A phenylalanine offers its aromatic ring from a strand of our target, SPRY domain-containing SOCS box protein 3. What should a nanobody place on and around it? Every structure and binding effect here comes from computational prediction, so each is a plausible guess and none is a measurement.

The target sequence: MHGHVGEHWEWDMDAKSPAARLSPCRRAVYFHTDPVLESEGTAGVRGTKGFSHGEHYWEIEFLEPPCGSSVMVGLGTKKALLHTGNYQFIDLLGMDCESWGLSYKGSVWHGGESRTYTQPFYDKSTVIGVLLNLHTGTLVFYRNGSSLGLAFSGLDQVGAPLYPLVSSTAPETELFLGLRTCQFTSLQERCLQAIAQTLGQRAAADSLPLPAALQEQLGVRWGHPSRTLLGVRT

The starting nanobody: QVQLVESGGGLVQAGGSLRLSCAASRSDLSSMLIGWYRQAPGKQRELVADIDHRGYTSYADSVKGRFTIARDNAKNTAYLQMNSLKPEDTAVYYCNAFSIRSLGDDLWGQGTQVTVSS

The predicted pose of the binder on its target:
Amino acid sequence: MHGHVGEHWEWDMDAKSPAARLSPCRRAVYFHTDPVLESEGTAGVRGTKGFSHGEHYWEIEFLEPPCGSSVMVGLGTKKALLHTGNYQFIDLLGMDCESWGLSYKGSVWHGGESRTYTQPFYDKSTVIGVLLNLHTGTLVFYRNGSSLGLAFSGLDQVGAPLYPLVSSTAPETELFLGLRTCQFTSLQERCLQAIAQTLGQRAAADSLPLPAALQEQLGVRWGHPSRTLLGVRT
Amino acid sequence: QVQLVESGGGLVQAGGSLRLSCAASRSDLSSMLIGWYRQAPGKQRELVADIDHRGYTSYADSVKGRFTIARDNAKNTAYLQMNSLKPEDTAVYYCNAFSIRSLGDDLWGQGTQVTVSS
């Protein structure tokens, strides 16, 4: 992801369905592979890191072809359900307002509602990328490095940290957590961008009692236009 | 039982460089997640850098911009290039490899000492 840096997180051993098993590195997850127990519902796993600001991108590689009622990639709050029993084979991510998900069948889910979003994908080695932008509140999925377009908006208005999630109803689903990156726009950078929209007032910016180093960082972008300052006060 | 062999450790002055190597004789590293970990005396083992089977790398914040992990699948070997070394980098460095397709077949080396003097 352009302009991103790496960030460290893995699948959370303490936030998973009992029907999901993590590798020792906590990057791979195996669903419903207990030799004594078969799938009796839907299993989910949460990442260790919740996102509250910035832009985050991570990739999920399908090590086995997806199959069955539901295999999903997405995100949600800590309140998102991670397990169903009683043979409830459902699209777990996005079954309510606590999570958002993309099914391998090509639909996206949130709030118990779905829509067709992309073509189904059935191949092993498919890589699904997830781009969460908490400045614009947008969620976009990628397939094998190509954007699938806007899936959801309003994620900046959730008011709780958002965690990566995966889910499966199918035995022997294997998913690998690959690339994990982020980019942060500082509060200072956001203020500069808002002010830069008023580029015609550079002289007004130079009149503000600011340290020279901050004025240099702000440049023309933060050219405190007199109209903008007066508008805020009125 | 030694599954991975590290080399390239030693004593170096602050600001110097070392290149660690990790080789496997009995396992194919090309489909594995390879990591370098370090452990200083009295501290927990920490991940320094890793590289996955697709070549994606990640680094601990303390080494970003100074260390580079690489893999050479033709030689079945991984490397850690350590530049601008600091005394706080002094530790035993371990190579590790995880299969991405199995339930925790992991390979570890015995470790190589890196000592950075002021």

Numbering runs sequentially along each chain, with no antibody scheme. That ring is the target's Phe176. At the outset, the nanobody's Leu33 in CDR1 meets the target's Cys25 and Arg27, CDR2 faces Glu61 and Phe176, and CDR3 reaches Tyr30. Replacements are always in the binder, and each design is built on the running best, initially the starting nanobody.

## Two leucines

What happens when leucines become aromatic? Leu33→Trp changes the residue against the target's Cys25 and Arg27, and Leu103→Phe the CDR3 residue against its Arg21 and Tyr30.

The pair is predicted to be very harmful. No reliable binding arrangement emerges. Either ring may be too bulky, but we cannot tell which.

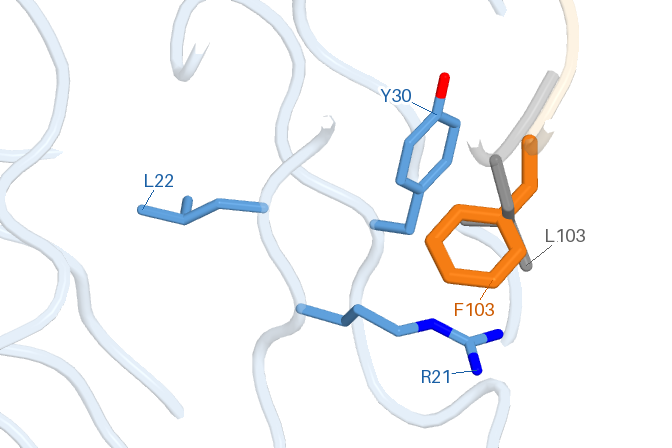
Leu103→Phe overlaid on the earlier pose near target Arg21, Leu22 and Tyr30, with the old side chain gray, the new one orange and target residues blue. Throughout, dashed lines are the polar contacts of just the one model drawn; the discussion ignores those that don't recur across predictions.

## Around the target's cysteine

How do Leu33→Arg and, in CDR3, Phe98→Ile fare? Both old residues touch the target's Cys25, the leucine also meeting Arg27 and the phenylalanine Pro24.

This design is predicted to bind much more weakly, and its placement is uncertain. Setting an arginine beside the target's Arg27 could cause repulsion, though the lost ring may also matter.

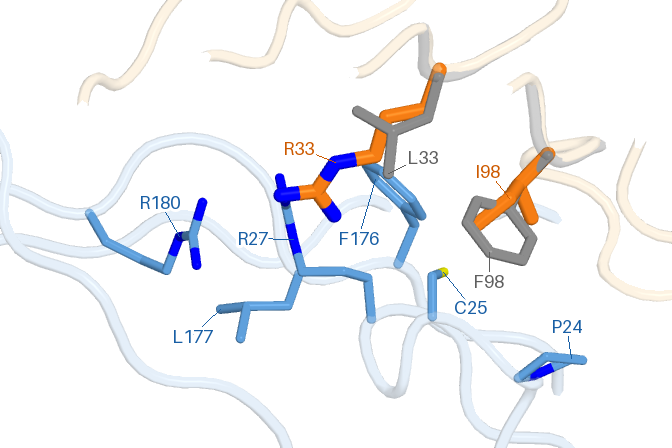
Leu33→Arg and Phe98→Ile overlaid on the earlier pose near target Pro24, Cys25, Arg27 and Phe176.

## All three loops

What if we combine Leu33→Tyr, Asp52→Lys, Tyr59→Ser and Ile100→Phe? Leu33 touches the target's Cys25 and Arg27, while Asp52 and Ile100 touch its Phe176. Backbone hydrogen bonds link Tyr59 to target His8 and Ile100 to target Tyr30.

Together they are predicted to be harmful. The nanobody shifts: Tyr33 hydrogen-bonds to target Glu174, Lys52 pairs with target Glu61, Phe100 spreads over the target from Arg21 to Tyr30, and Ser59 loses touch. The binder's His53 and Tyr56 give up their original partners, a cost that the new contacts apparently fail to repay.

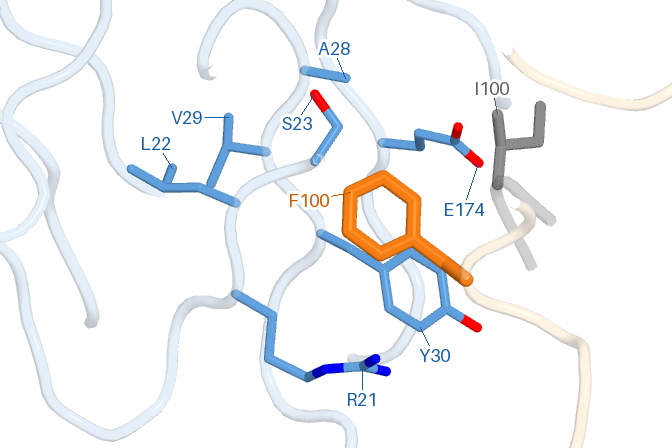
Ile100→Phe, with the old binder overlaid on the new pose, near target Arg21, Ala28, Tyr30 and Glu174.

## CDR2 and a hydroxyl

Now, what about His53→Gly, Arg54→Leu, Tyr56→Lys and Phe98→Tyr? His53 hydrogen-bonds to the target's Glu61 and rests on Phe176, and Arg54 forms a salt bridge with that glutamate. Tyr56 touches target Leu179, and Phe98 target Pro24 and Cys25.

Binding is predicted to be much weaker, with no dependable pose. Removing both partners of Glu61 is a plausible cause, though nothing here isolates it.

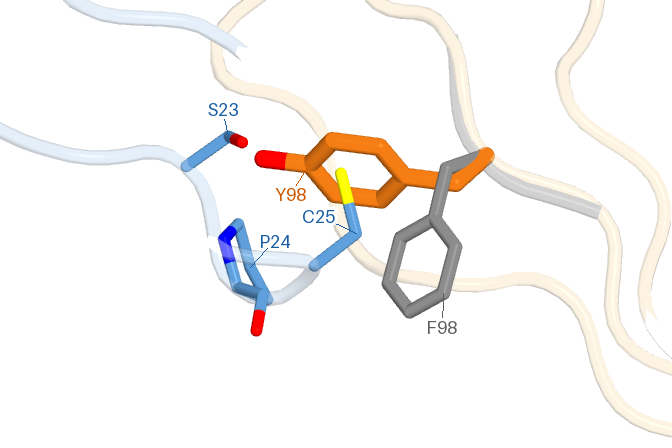
Phe98→Tyr overlaid on the earlier pose near target Ser23, Pro24 and Cys25.

## Proline in CDR3

What does Arg101→Pro do? The arginine leans on the target's Leu63, hydrogen-bonds to its backbone and makes a salt bridge with Glu64.

The replacement is predicted to be helpful, and it joins the running best. Pro101 retains only the contact with Leu63, but the binder's Ile100 now reaches that leucine too, and its Ser58 hydrogen-bonds to target His8. Perhaps the loop settles better without the arginine, even at the price of a salt bridge.

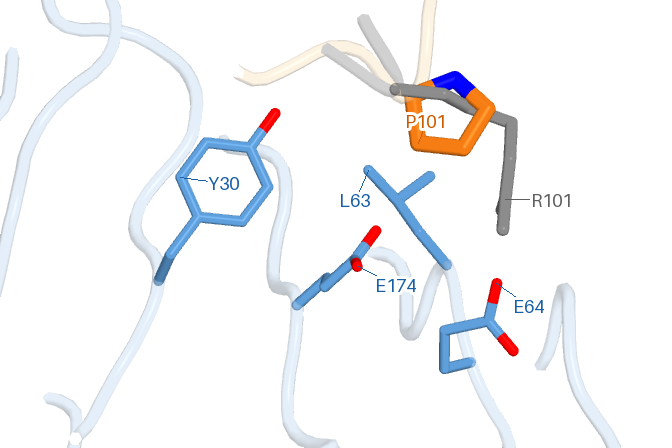
Arg101→Pro near target Tyr30, Leu63, Glu64 and Glu174.

## Lysine facing a glutamate

How does His53→Lys compare? The histidine both hydrogen-bonds to the target's Glu61 and lies against Phe176.

This single change is predicted to be very harmful, leaving the complex poorly defined. Lysine could complement the glutamate, but probably cannot stand in for a compact ring that serves both partners.

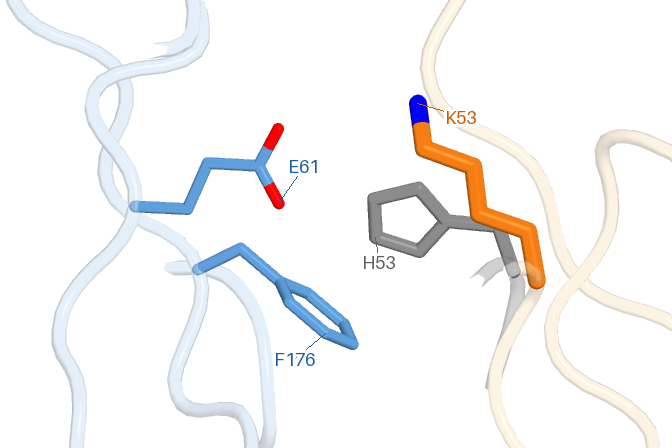
His53→Lys overlaid on the earlier pose near target Glu61 and Phe176.

## Trimming an aspartate

What follows from Asp52→Ala, at a CDR2 residue that touches the target's Phe176?

The design is predicted to bind far more weakly, and it finds no convincing position. Lost packing alone seems a thin explanation. The carboxylate may also support the loop or complement the target's nearby Arg27.

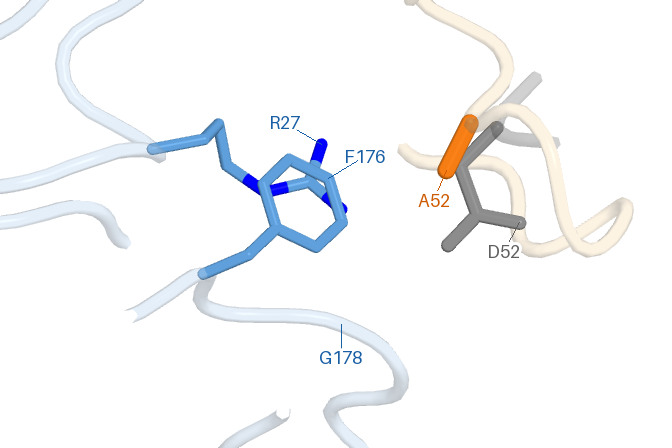
Asp52→Ala near target Arg27, Phe176 and Gly178.

## Changing hydrophobic shapes

What do you expect from Leu33→Ile with Tyr56→Pro? The leucine sits against the target's Cys25 and Arg27, and the tyrosine against its Leu179.

The combination is predicted to be strongly harmful, and the docking becomes unreliable. Proline could distort CDR2, or isoleucine's branch near the backbone could fit poorly.

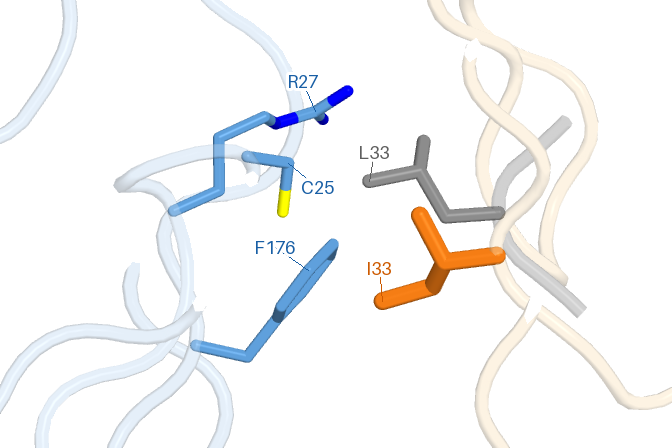
Leu33→Ile near target Cys25, Arg27 and Phe176.

## Resizing CDR2

Suppose we make His53→Ser, Arg54→Ser, Tyr56→Val and Tyr59→Trp: what then? His53 and Arg54 engage the target's Glu61, with His53 also on Phe176. Tyr56 meets target Leu179, while Tyr59 only grazes target His8.

This design is predicted to bind much more weakly and has no trustworthy pose. The shorter side chains may fail to reach their partners, though the tryptophan could share the blame.

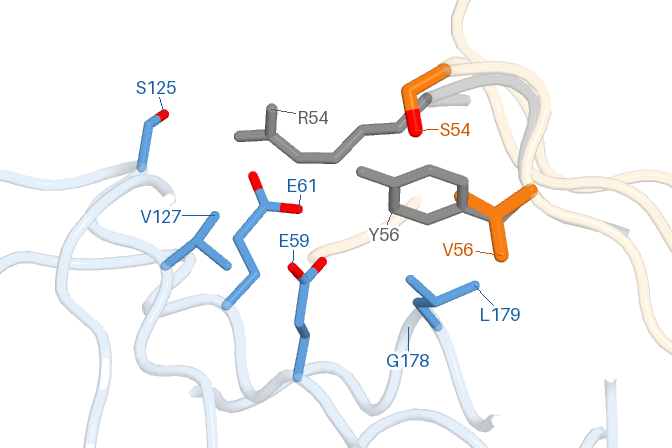
Arg54→Ser and Tyr56→Val overlaid on the earlier pose near target Glu59, Glu61, Val127 and Leu179.

## Across CDR2 and CDR3

Where do Arg54→Lys, Tyr59→Ile, Phe98→Tyr and Ser102→Pro lead? Arg54 lies against the target's Glu61 in a salt bridge, and Tyr59 brushes its His8. Phe98 now touches target Ser23 and Cys25, and Ser102 makes a backbone hydrogen bond with target Tyr30.

The set is predicted to be very harmful. Lys54 keeps the salt bridge, Ile59 stays marginal, and Tyr98 adds a hydrogen bond to Tyr30. However, Pro102 merely rests on Tyr30, and the binder's Pro101 leaves target Leu63. Adjacent prolines may constrain the loop awkwardly, but the contacts do not fully explain so large a drop.

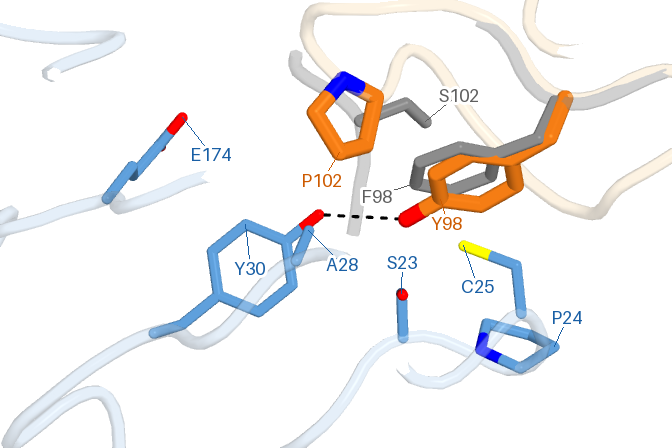
Phe98→Tyr and Ser102→Pro near target Ser23, Pro24, Cys25 and Tyr30.

## CDR1 and the end of CDR3

What about Leu33→His, Leu103→Val, Gly104→Ser and Asp106→Leu? On the target, Leu33 touches Cys25 and Arg27, Leu103 touches Tyr30, and Asp106 touches Pro24. Gly104 has no lasting partner.

Much weaker binding is predicted, without a settled arrangement. Histidine may suit the Cys25 patch poorly, or the loop may need its flexible glycine; these causes cannot be separated.

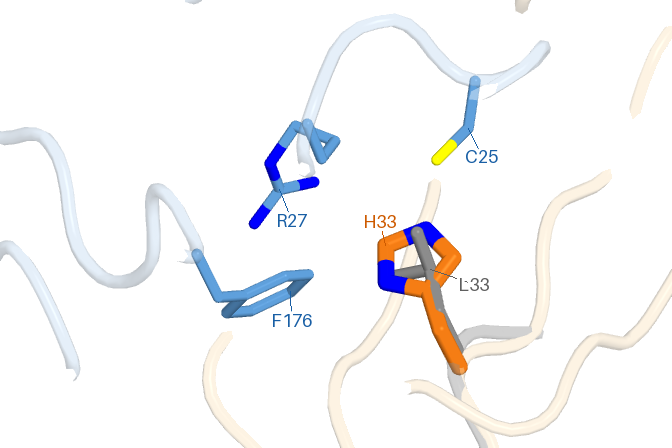
Leu33→His overlaid on the earlier pose near target Cys25, Arg27 and Phe176.

## Isoleucine in CDR2

What does Arg54→Ile do by itself? The arginine runs alongside the target's Glu61 and pairs with its charge.

It is predicted to be severely harmful, and the pose is no longer credible. Isoleucine cannot form a salt bridge, which suggests that the glutamate benefits from a positive neighbor here.

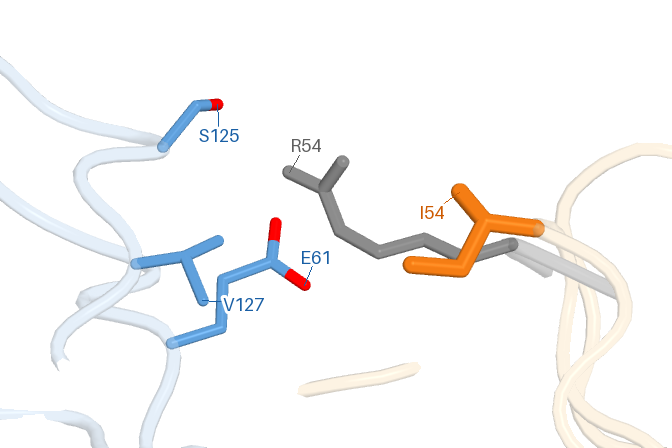
Arg54→Ile overlaid on the earlier pose near target Glu61, Ser125 and Val127.

## The tip of CDR3

What comes of making Ile100→Val, Pro101→Ser, Ser102→Phe and Leu103→Pro together? Ile100 and Pro101 touch the target's Leu63, and Ile100 also its Phe176. Ser102 has a backbone hydrogen bond with target Tyr30, which Leu103 rests against.

This design is predicted to bind more tightly, so all four replacements enter the running best. Val100 keeps the old packing and adds a backbone hydrogen bond with Tyr30. Phe102 lies against the target's Tyr30, Thr33 and Glu174, bonding to that glutamate through the backbone, and Pro103 makes a backbone bond with target Arg21. Ser101 contributes little contact, and the binder's Ser58 releases target His8. Aromatic packing and backbone pairing probably help, though no single replacement can claim the gain.

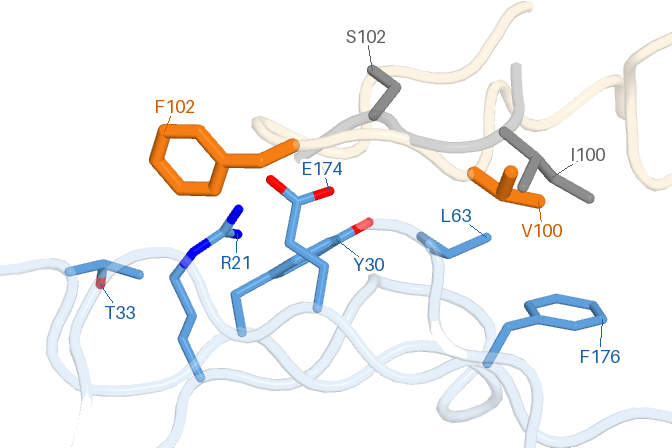
Ile100→Val and Ser102→Phe near target Arg21, Tyr30, Thr33, Leu63, Glu174 and Phe176.

## Arginine facing a glutamate

How does His53→Arg behave, where the histidine still bonds to the target's Glu61 and touches Phe176?

It is predicted to be very harmful. Arg53 makes a salt bridge with Glu61 but leaves Phe176, and the nanobody shifts. Despite some new contacts, its Leu33 loses target Arg27 and its Phe98 loses target Cys25 and Ala28. As with lysine, charge seems a poor substitute for histidine's fit.

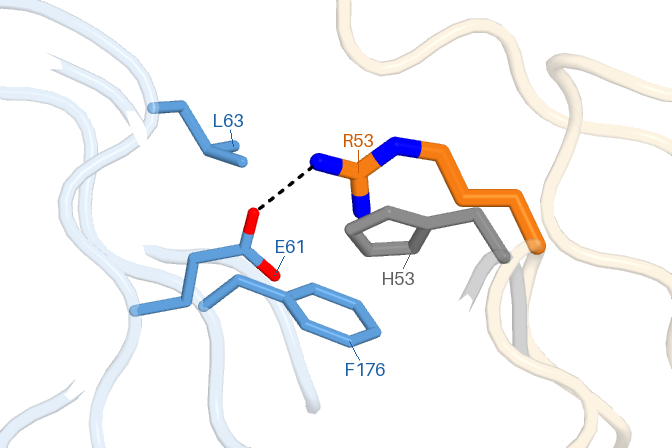
His53→Arg near target Glu61, Leu63 and Phe176.

## Three rings and an amide

What happens with Leu33→Phe, His53→Gln, Ser58→Phe and Pro103→Phe? Leu33 now touches the target's Cys25, Arg27 and Phe176, and His53 its Glu61 and Phe176. Ser58 hydrogen-bonds to target Arg180, and Pro103 has its backbone bond with target Arg21.

The design is predicted to bind far more weakly, and its position is unresolved. Crowding by the new rings and loss of the histidine are both possible reasons.

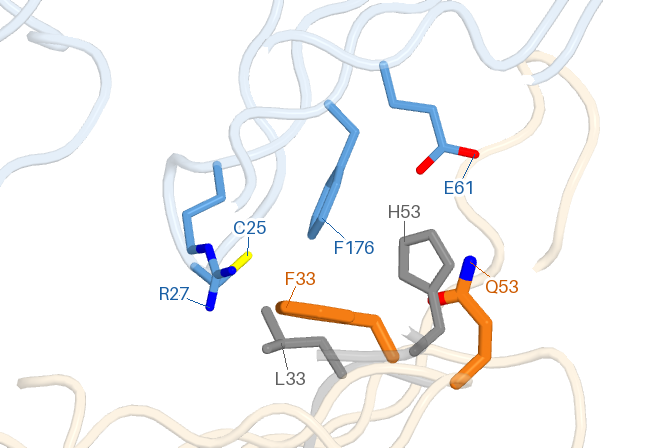
Leu33→Phe and His53→Gln near target Cys25, Arg27, Glu61 and Phe176.

## Polar side chains in CDR3

How do Phe98→Gln and Ser101→Lys fare? Phe98 lies against the target's Ser23, Cys25 and Ala28, while Ser101 skims its Tyr30 and Glu174.

The pair is predicted to be helpful, and both pass into the running best. Gln98 touches target Pro24 and Cys25 while hydrogen-bonding to Ser23 and the Cys25 backbone. Lys101 forms a salt bridge with target Glu64, although it also approaches the like-charged target Lys124. An amide can satisfy polar groups that a phenyl ring cannot, but either replacement might supply the gain.

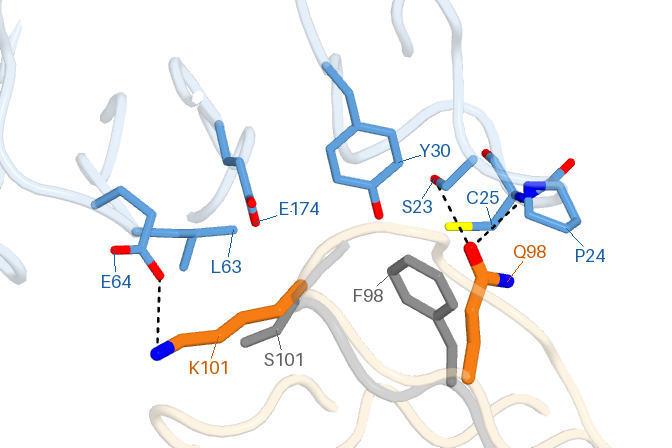
Phe98→Gln and Ser101→Lys near target Ser23, Pro24, Cys25 and Glu64.

## An isomer and a charge

What do Leu33→Ile and Phe102→Arg bring? Leu33 touches the target's Cys25, Arg27 and Phe176. Phe102 lies against its Arg21, Tyr30, Thr33 and Glu174, with a backbone bond to the last.

Together they are predicted to be very harmful, and no clear pose remains. Arginine may give up ring packing while approaching the target's Arg21, but the isoleucine is also a suspect.

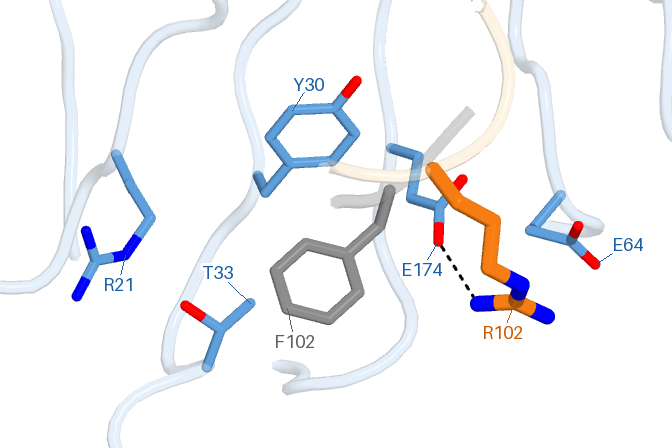
Phe102→Arg near target Arg21, Tyr30, Thr33, Glu64 and Glu174.

## What this target wants

The best design overall carries Phe98→Gln, Ile100→Val, Arg101→Lys, Ser102→Phe and Leu103→Pro, all in CDR3. It is predicted to bind much more tightly than the starting nanobody, with a confidently modelled interface.

Its sequence: QVQLVESGGGLVQAGGSLRLSCAASRSDLSSMLIGWYRQAPGKQRELVADIDHRGYTSYADSVKGRFTIARDNAKNTAYLQMNSLKPEDTAVYYCNAQSVKFPGDDLWGQGTQVTVSS

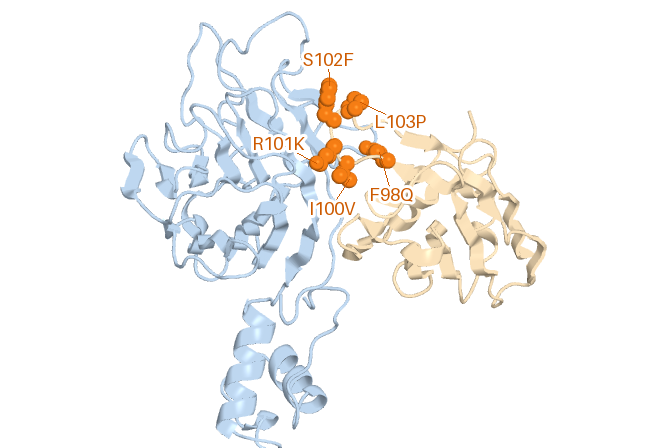
The final complex, with the target pale blue, the binder pale orange and side chains that differ from the start as orange spheres.

The predictions favor surrounding the target's Phe176 with modestly sized side chains: the binder's Leu33, Asp52, His53 and Val100. The histidine also hydrogen-bonds to target Glu61, while the binder's Asp50 and Asp52 form salt bridges with target Arg27. Nearby, the binder's Tyr56 covers target Leu179 and its Ser58 bonds to target Arg180. Arg54 seems worth keeping too, although it shows no steady contact in the final model.

In CDR3, they favor an amide at 98 beside the target's Ser23 and Cys25, an aromatic ring at 102 against its Tyr30, and backbone bonds to its Tyr30 and Glu174. These preferences come from combined replacements. Position 101 appears more permissive, with lysine there reaching target Glu64.

What should you avoid? The clearest predicted penalties come from long positive side chains at 53, alanine at 52 and isoleucine at 54. Every design that replaces Leu33 also fares worse, though always with other changes. Above all, the predictions discourage adding a salt bridge at the expense of the fit around the target's Phe176.